# Nanobody edits at the interface with an Acetobacter RelE/ParE toxin

The target was a type II toxin-antitoxin system RelE/ParE family toxin from Acetobacter.

Target sequence: MSNQPILEPPYTFKIKKDVLKTLRKLDTPIRERFLSKLMERCYSPYVPSAALRGKLAGYYKIKVGGLRLIYTVVDQKMLLLVVLIDKRENDDVYS

Starting nanobody, numbered sequentially along the chain: EVQLVESGGGLVQAGGSLRLSCVASGIIPGISSMAWYRQPPGNERDWVATIVKRYIQYADSVKGRFTVSRDNAKNTLYLQMNSLEPEDTATYYCWDMVRFIWGQGTLVTVSS

Structure prediction before any mutation:
């Protein structure tokens, strides 16, 4: 009745336990932005500009600040599996 | 400090309904990223549902039977559980995903 529209993206996400430990260590605003962007990505997870190359081909990134969250898509389950959060490739940018 | 308190659990017959509440107290800017988990007796915690802003996801085992809602003015997260089955018996926890804070849980027992 007074409910705002609830959006159910076609994909869900799951975060591996070791990634949750990393997420816990982040500043609260960064963690909140990652979660928000991740849920939004569940609408359309194949984003060409976010696709990784080389050793990480088949994976995608979400960036917040100097960090990136990396996921892969498991189409049979309509699932984004979050496998890593790390610093962006330029290590000196983080120091 | 922020605390989460679940309530609304109890004993219910199969096919019945319960509504759980999770009230956030303390100085809190909002409950925008929350989840429900449950721990059946003798088992690990299982994911039930997640709500981030206006986005919501459900575990397959509860989809269509459980509904999550949120009242930000009251800092309260709800879990409406319909068509309850004995396998829904568990302690239900809410979790603030941003602050990594768990409630103490509320027990739901579904008898056949």
């Amino acid at each position: 009745m007074s409910n705002q529209p609830i959006l159910e993206p076609p994909y869900t996400f799951k975060i591996k336990k070791d990634v949750l430990k990393t997420l816990r260590k982040l500043d609260t605003p960064i963690r909140e932005r990652f979660l928000s962007k991740l849920m939004e990505r569940c609408y359309s997870p194949y984003v060409p500009s976010a696709a990784l190359r080389g050793k990480l081909a088949g994976y995608y990134k979400i960036k917040v600040g100097g960090l990136r969250l990396i996921y892969t898509v498991v189409d049979q389950k309509m699932l984004l599996l979050v496998v890593l959060i790390d610093k962006r490739e330029n290590d000196d940018v983080y120091s | 400090e922020v605390q989460l308190v679940e309530s609304g659990g109890g004993l219910v017959q199969a096919g019945g309904s319960l509504r759980l509440s999770c009230v956030a107290s303390g100085i809190i800017p909002g409950i925008s990223s929350m989840a429900w988990y449950r721990q059946p007796p003798g088992n690990e915690r299982d994911w039930v549902a997640t709500i981030v802003k206006r986005y919501i996801q459900y575990a397959d085992s509860v989809k269509g039977r459980f509904t999550v809602s949120r009242d930000n003015a009251k800092n309260t997260l709800y879990l409406q559980m319909n068509s309850l089955e004995p396998e829904d018996t568990a302690t239900y926890y809410c979790w603030d995903m941003v602050r990594f804070i768990w409630g103490q849980g509320t027990l739901v027992t579904v008898s056949s």

All structures and effects on binding reported here came from computation, and none was measured.

## The N-terminal loop and the helical surface near Arg31

The first design carried Arg54Glu in CDR2. Arg54 had hydrogen-bonded to and packed against target Gln4, while its backbone paired with target Leu7. The variant was predicted to bind about as strongly as the starting nanobody, which remained the reference. Glu54 lost Gln4 but kept the backbone bond and rested against Leu7, suggesting that the arginine side chain contributed little.

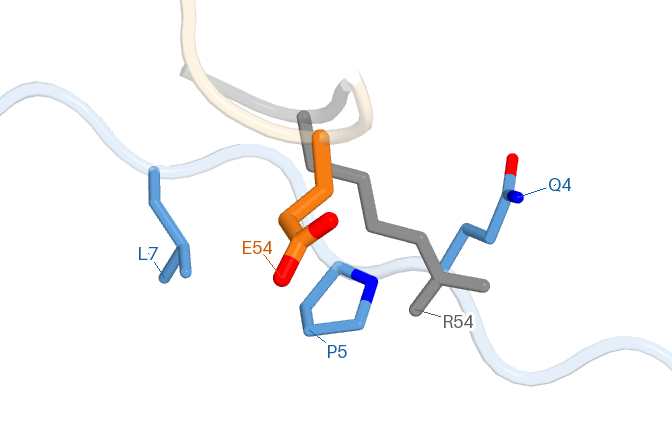
Arg54Glu near target Gln4, Pro5 and Leu7, with the old side chain in gray, the new one in orange and target residues in blue. Each close-up shows one of several predicted models, with close polar atoms joined by dashes; a bond that most other predictions lack is treated as absent in the text.

The next design combined Arg54Gln with Phe100Tyr in CDR3. Besides the loop contacts of Arg54, this involved the packing of Phe100 against target helix residues Leu23, Arg24 and Arg31. In the model it looked like a far worse binder than the reference. No reliable pose emerged, so neither new contacts nor the responsible edit could be identified from this design.

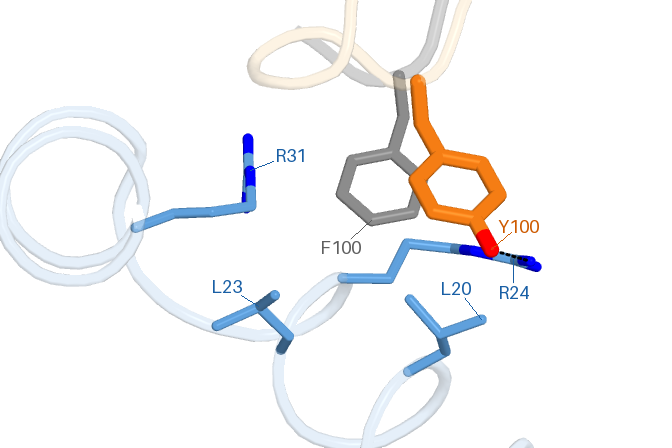
Phe100Tyr beside target Leu20, Leu23, Arg24 and Arg31.

Phe100Glu alone replaced the same ring with a carboxylate. If tested, it would be expected to fall far behind the reference. Again the complex could not be modelled with confidence. Despite the two nearby target arginines, the site probably needed a nonpolar group against leucine and the aliphatic parts of those arginines.

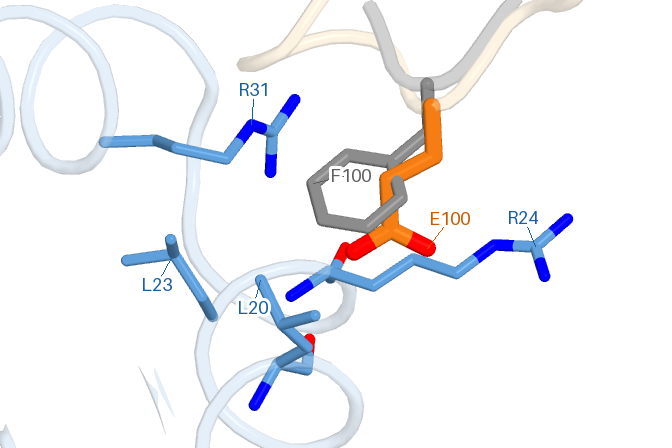
Phe100Glu laid onto the earlier design's pose, with target Leu20, Leu23, Arg24 and Arg31.

Arg54Gln was then made alone, at the residue that contacted target Gln4 and Leu7. Its predicted binding was comparable to that of the reference. Gln54 packed against both and kept the backbone bond. This implicated Phe100Tyr in the earlier double edit, perhaps because even one hydroxyl was poorly accommodated there.

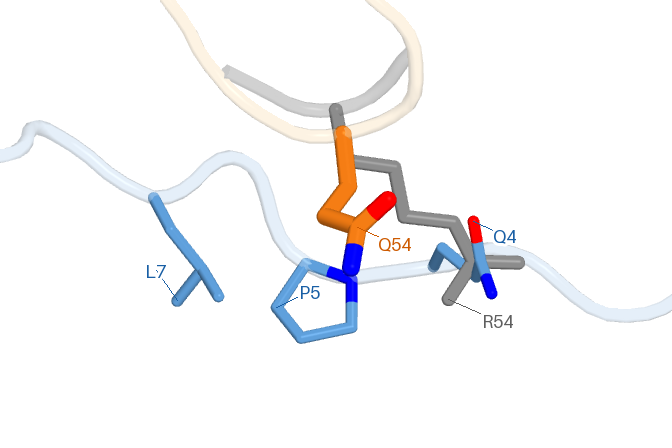
Arg54Gln near target Gln4, Pro5 and Leu7.

Tyr55Phe in CDR2 was paired with Arg99Lys in CDR3. Tyr55 had lain against target Leu7, Pro9, Met39, Glu40 and Tyr43, whereas Arg99 only grazed target Arg31. The modelled variant looked neither better nor worse than the reference. Phe55 retained all those neighbors and Lys99 made no persistent contact, so the hydroxyl and the guanidinium both appeared dispensable.

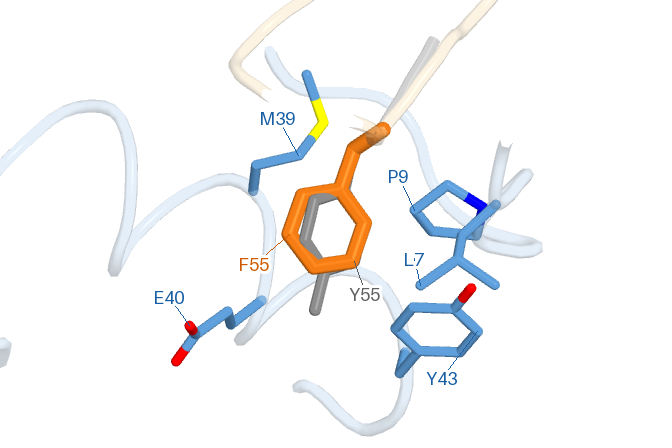
Tyr55Phe among target Leu7, Pro9, Met39, Glu40 and Tyr43.

Arg54Ile placed a branched hydrocarbon where arginine had bonded to target Gln4. In a test, it would be expected to finish level with the reference. Ile54 touched target Leu7 and preserved the backbone bond to it. Acidic, neutral polar and nonpolar replacements had now all been tolerated at this position.

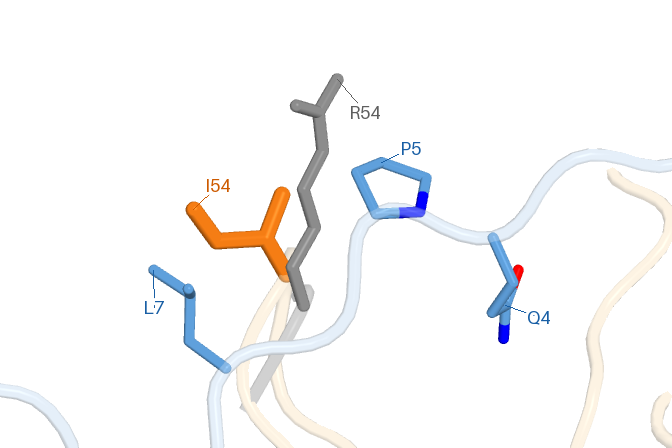
Arg54Ile near target Gln4, Pro5 and Leu7.

Ile56Pro altered a CDR2 residue that packed against target Ile6 and shared a backbone hydrogen bond with target Leu7. The variant was computed to bind about as well as the reference. Proline, which has no amide hydrogen, only brushed target Glu8 and Pro9, and both binder positions 54 and 56 lost their bonds to Leu7. A new backbone hydrogen bond between binder Tyr58 and target Glu8 may have compensated.

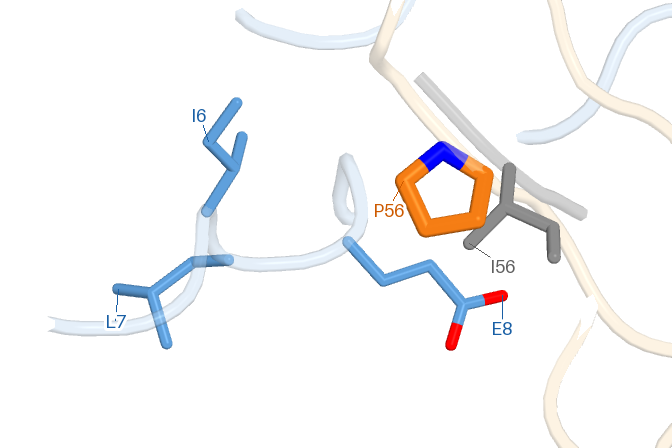
Ile56Pro beside target Ile6, Leu7 and Glu8.

Ile56Val shortened the same side chain, which lay against target Ile6, by one carbon. By prediction it looked like a better binder, and it became the reference. Val56 kept the Ile6 contact and the Leu7 backbone bond and also packed against target Glu8. The smaller branched residue may have fitted the loop more comfortably, although the contacts did not clearly explain the gain.

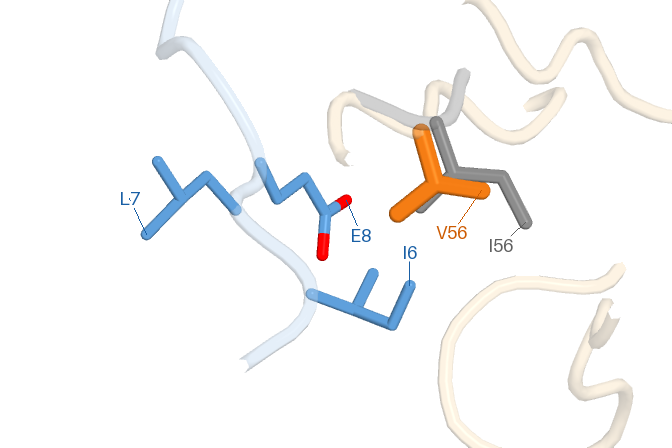
Ile56Val beside target Ile6, Leu7 and Glu8.

## The surface around Phe13, Leu35 and Met39

Val52Ile in CDR2 was combined with Val98Leu in CDR3. Val52 had touched target Ser36 and Met39; Val98 had packed against target Glu32, with its backbone bonded to target Arg31. If tested, the pair would be expected to come out ahead, and both edits were carried forward. Ile52 contacted target Phe13, Leu35 and Met39, while Leu98 kept the valine's contacts and added packing against Arg31. Fuller nonpolar coverage was a plausible cause, but this design did not separate the edits.

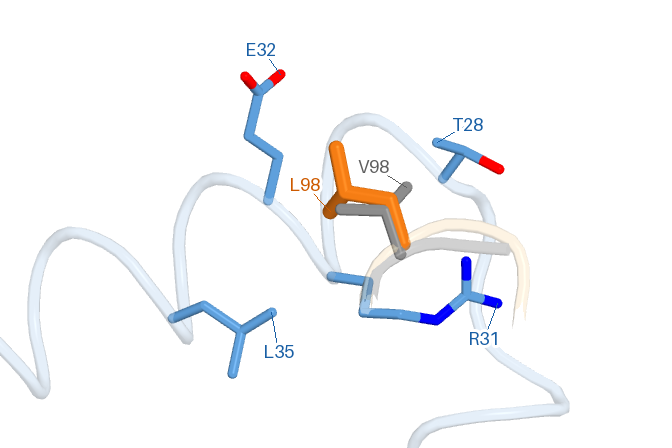
Val98Leu near target Thr28, Arg31, Glu32 and Leu35.

Ser33Phe enlarged a CDR1 residue that had made no lasting contact with the target. The variant was predicted to bind more strongly and replaced the reference. Phe33 packed against target Glu32 and Leu35, taking over the Leu35 contact from binder Ile52. The ring probably covered helix surface that serine could not reach.

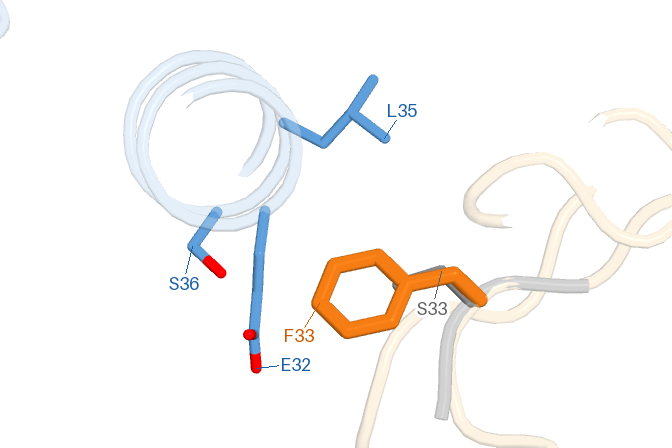
Ser33Phe facing target Glu32, Leu35 and Ser36.

Ile52Leu and Gln57Asn were introduced together in CDR2. Ile52 had touched target Phe13 and Met39; Gln57 had packed against those residues and Thr12, and bonded to the backbone of target Tyr11. The design looked like a much weaker binder in the computation. Leu52 kept both partners, but Asn57 lost Phe13 and Met39, bonding instead to target Thr12 and the Pro9 backbone. Retreat from the hydrophobic patch may have been costly, though altered branching at position 52 could also have mattered.

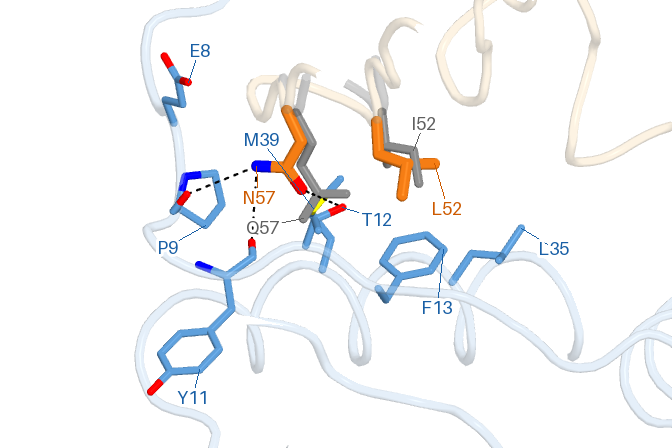
Gln57Asn and Ile52Leu with target Glu8, Pro9, Tyr11, Thr12, Phe13, Leu35 and Met39.

Tyr55Asn was paired with Gln57Met. In the reference, Tyr55 lay against target Leu7, Pro9, Met39 and Tyr43, and Gln57 spanned target Tyr11, Thr12, Phe13 and Met39. A test would be expected to put this design ahead, so it became the reference. Asn55 gave up Leu7 and Pro9 but kept its other partners and hydrogen-bonded to Tyr43. Met57 lost the Tyr11 bond but retained its packing and reached target Cys42. A flexible nonpolar chain plausibly suited this patch, although either edit could have supplied the gain.

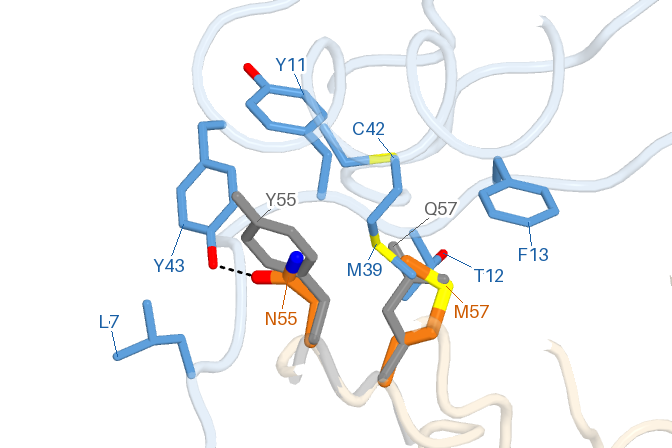
Gln57Met and Tyr55Asn with target Leu7, Tyr11, Thr12, Phe13, Met39, Cys42 and Tyr43.

## Contacts near Glu8 and Glu32

Tyr58Phe removed the hydroxyl from a CDR2 ring that rested on target Glu8. Binding was predicted to be about as strong as that of the reference, which was retained. Phe58 made the same contact, suggesting that the hydroxyl added little.

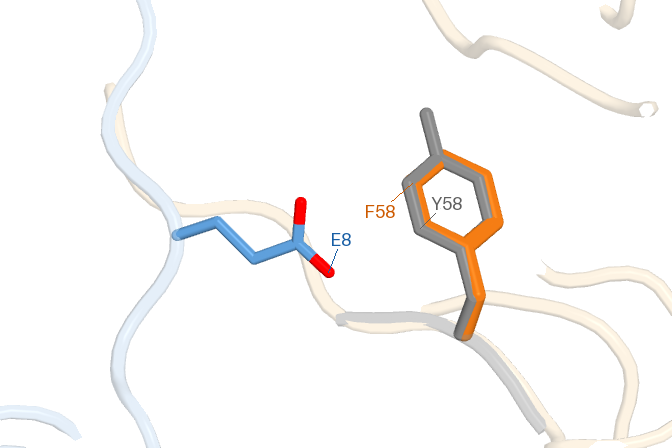
Tyr58Phe beside target Glu8.

Leu98Val restored the original residue where leucine had packed against target Arg31 and Glu32. The modelled variant looked no better or worse, and Leu98 was kept. Val98 preserved the backbone bond to Arg31 and the Glu32 contact but no longer packed against Arg31, while binder Ile52 regained target Leu35. This pointed to Val52Ile as the likelier source of the earlier paired gain, although the background had since changed.

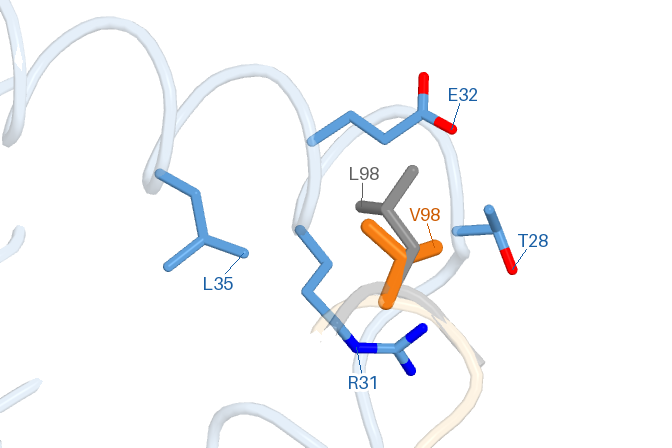
Leu98Val near target Thr28, Arg31, Glu32 and Leu35.

Phe33His was combined with Met57Phe. Phe33 had covered target Glu32 and Leu35, and Met57 had contacted target Thr12, Phe13, Met39 and Cys42. If tested, the design would be expected to trail the reference by a wide margin. His33 made no stable contact, and Phe57 kept only Met39, lying instead against target Glu8 and Pro9. Binder Val56 and Tyr58 also lost Glu8, and binder Lys53 lost its hydrogen bond to target Ser36. The polar imidazole, the rigid ring at 57, or both may have disrupted the fit.

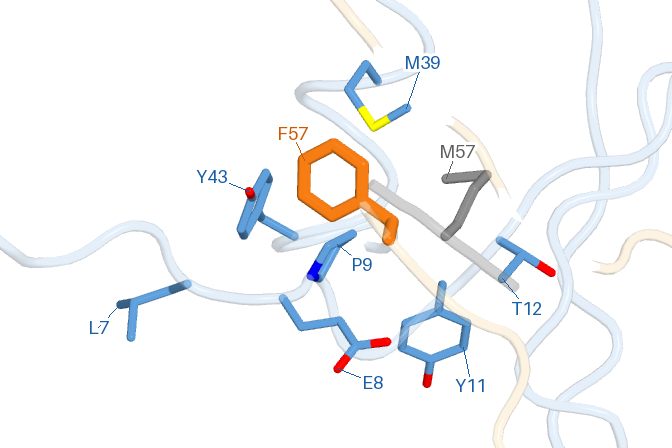
Met57Phe with target Leu7, Glu8, Pro9, Tyr11, Thr12, Met39 and Tyr43.

Val56Ser made a polar replacement at the residue packed against target Ile6 and Glu8. The variant was computed to bind about as strongly as the reference and was not adopted. Ser56 kept only the backbone bond to target Leu7, so side-chain packing alone seemed unlikely to explain the earlier advantage of valine over isoleucine.

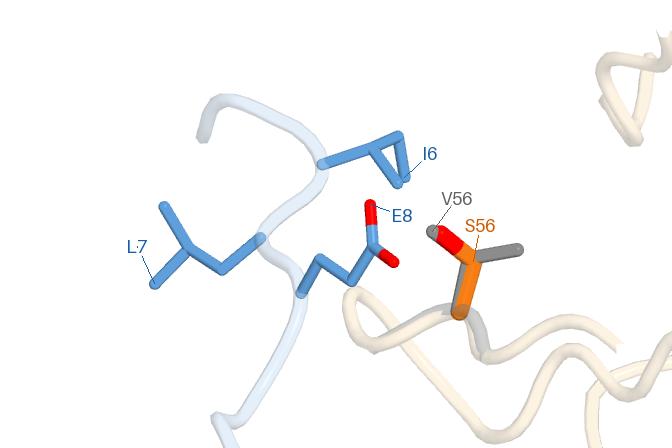
Val56Ser beside target Ile6, Leu7 and Glu8.

Phe33Tyr was paired with Met97Leu in CDR3. Phe33 had touched target Glu32 and Leu35, and Met97 had touched target Phe13 and Leu35. In the prediction, the variant looked equivalent to the reference, which stayed unchanged. Tyr33 added a hydrogen bond to Glu32 and packing against target Ser36, whereas Leu97 lost Phe13. Binder Ile52 gained Leu35, and binder Met57 lost target Cys42. These changes may have offset one another, or each may have been minor.

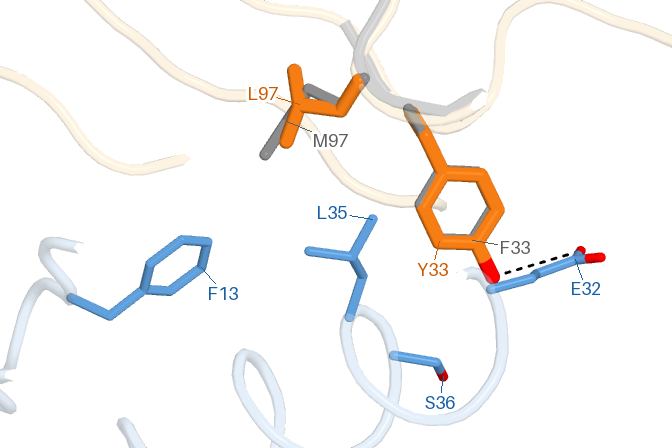
Phe33Tyr and Met97Leu with target Phe13, Glu32, Leu35 and Ser36.

## The complete interface

The best design carried Ser33Phe, Val52Ile, Tyr55Asn, Ile56Val, Gln57Met and Val98Leu. It was predicted to bind far better than the starting nanobody, with a confidently modelled interface.

Final sequence: EVQLVESGGGLVQAGGSLRLSCVASGIIPGISFMAWYRQPPGNERDWVATIIKRNVMYADSVKGRFTVSRDNAKNTLYLQMNSLEPEDTATYYCWDMLRFIWGQGTLVTVSS

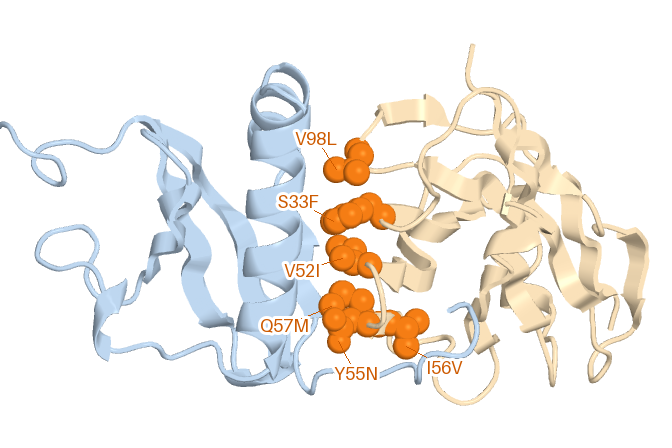
The final complex, with the target in pale blue, the binder in pale orange and side chains that differ from the start as orange spheres.

Overall, the predictions favored nonpolar coverage of two target regions. One comprised Leu20, Leu23, Arg24 and Arg31, met by binder Phe100. The other centered on Phe13, Leu35 and Met39, met by a large aromatic ring at binder position 33, isoleucine at 52, methionine at 57 and methionine or leucine at 97. Binder Asn55, favored together with Met57, supplied a hydrogen bond to target Tyr43.

Along the target's N-terminal loop, binder positions 54 and 56 paired with the Leu7 backbone but tolerated varied side chains, with valine or serine suitable at 56. Position 58 accepted either tyrosine or phenylalanine, and position 98 either valine or leucine. The predictions argued against glutamate, and probably tyrosine, at 100, and against the pairs Leu52 with Asn57 and His33 with Phe57, both of which drew position 57 away from target Phe13.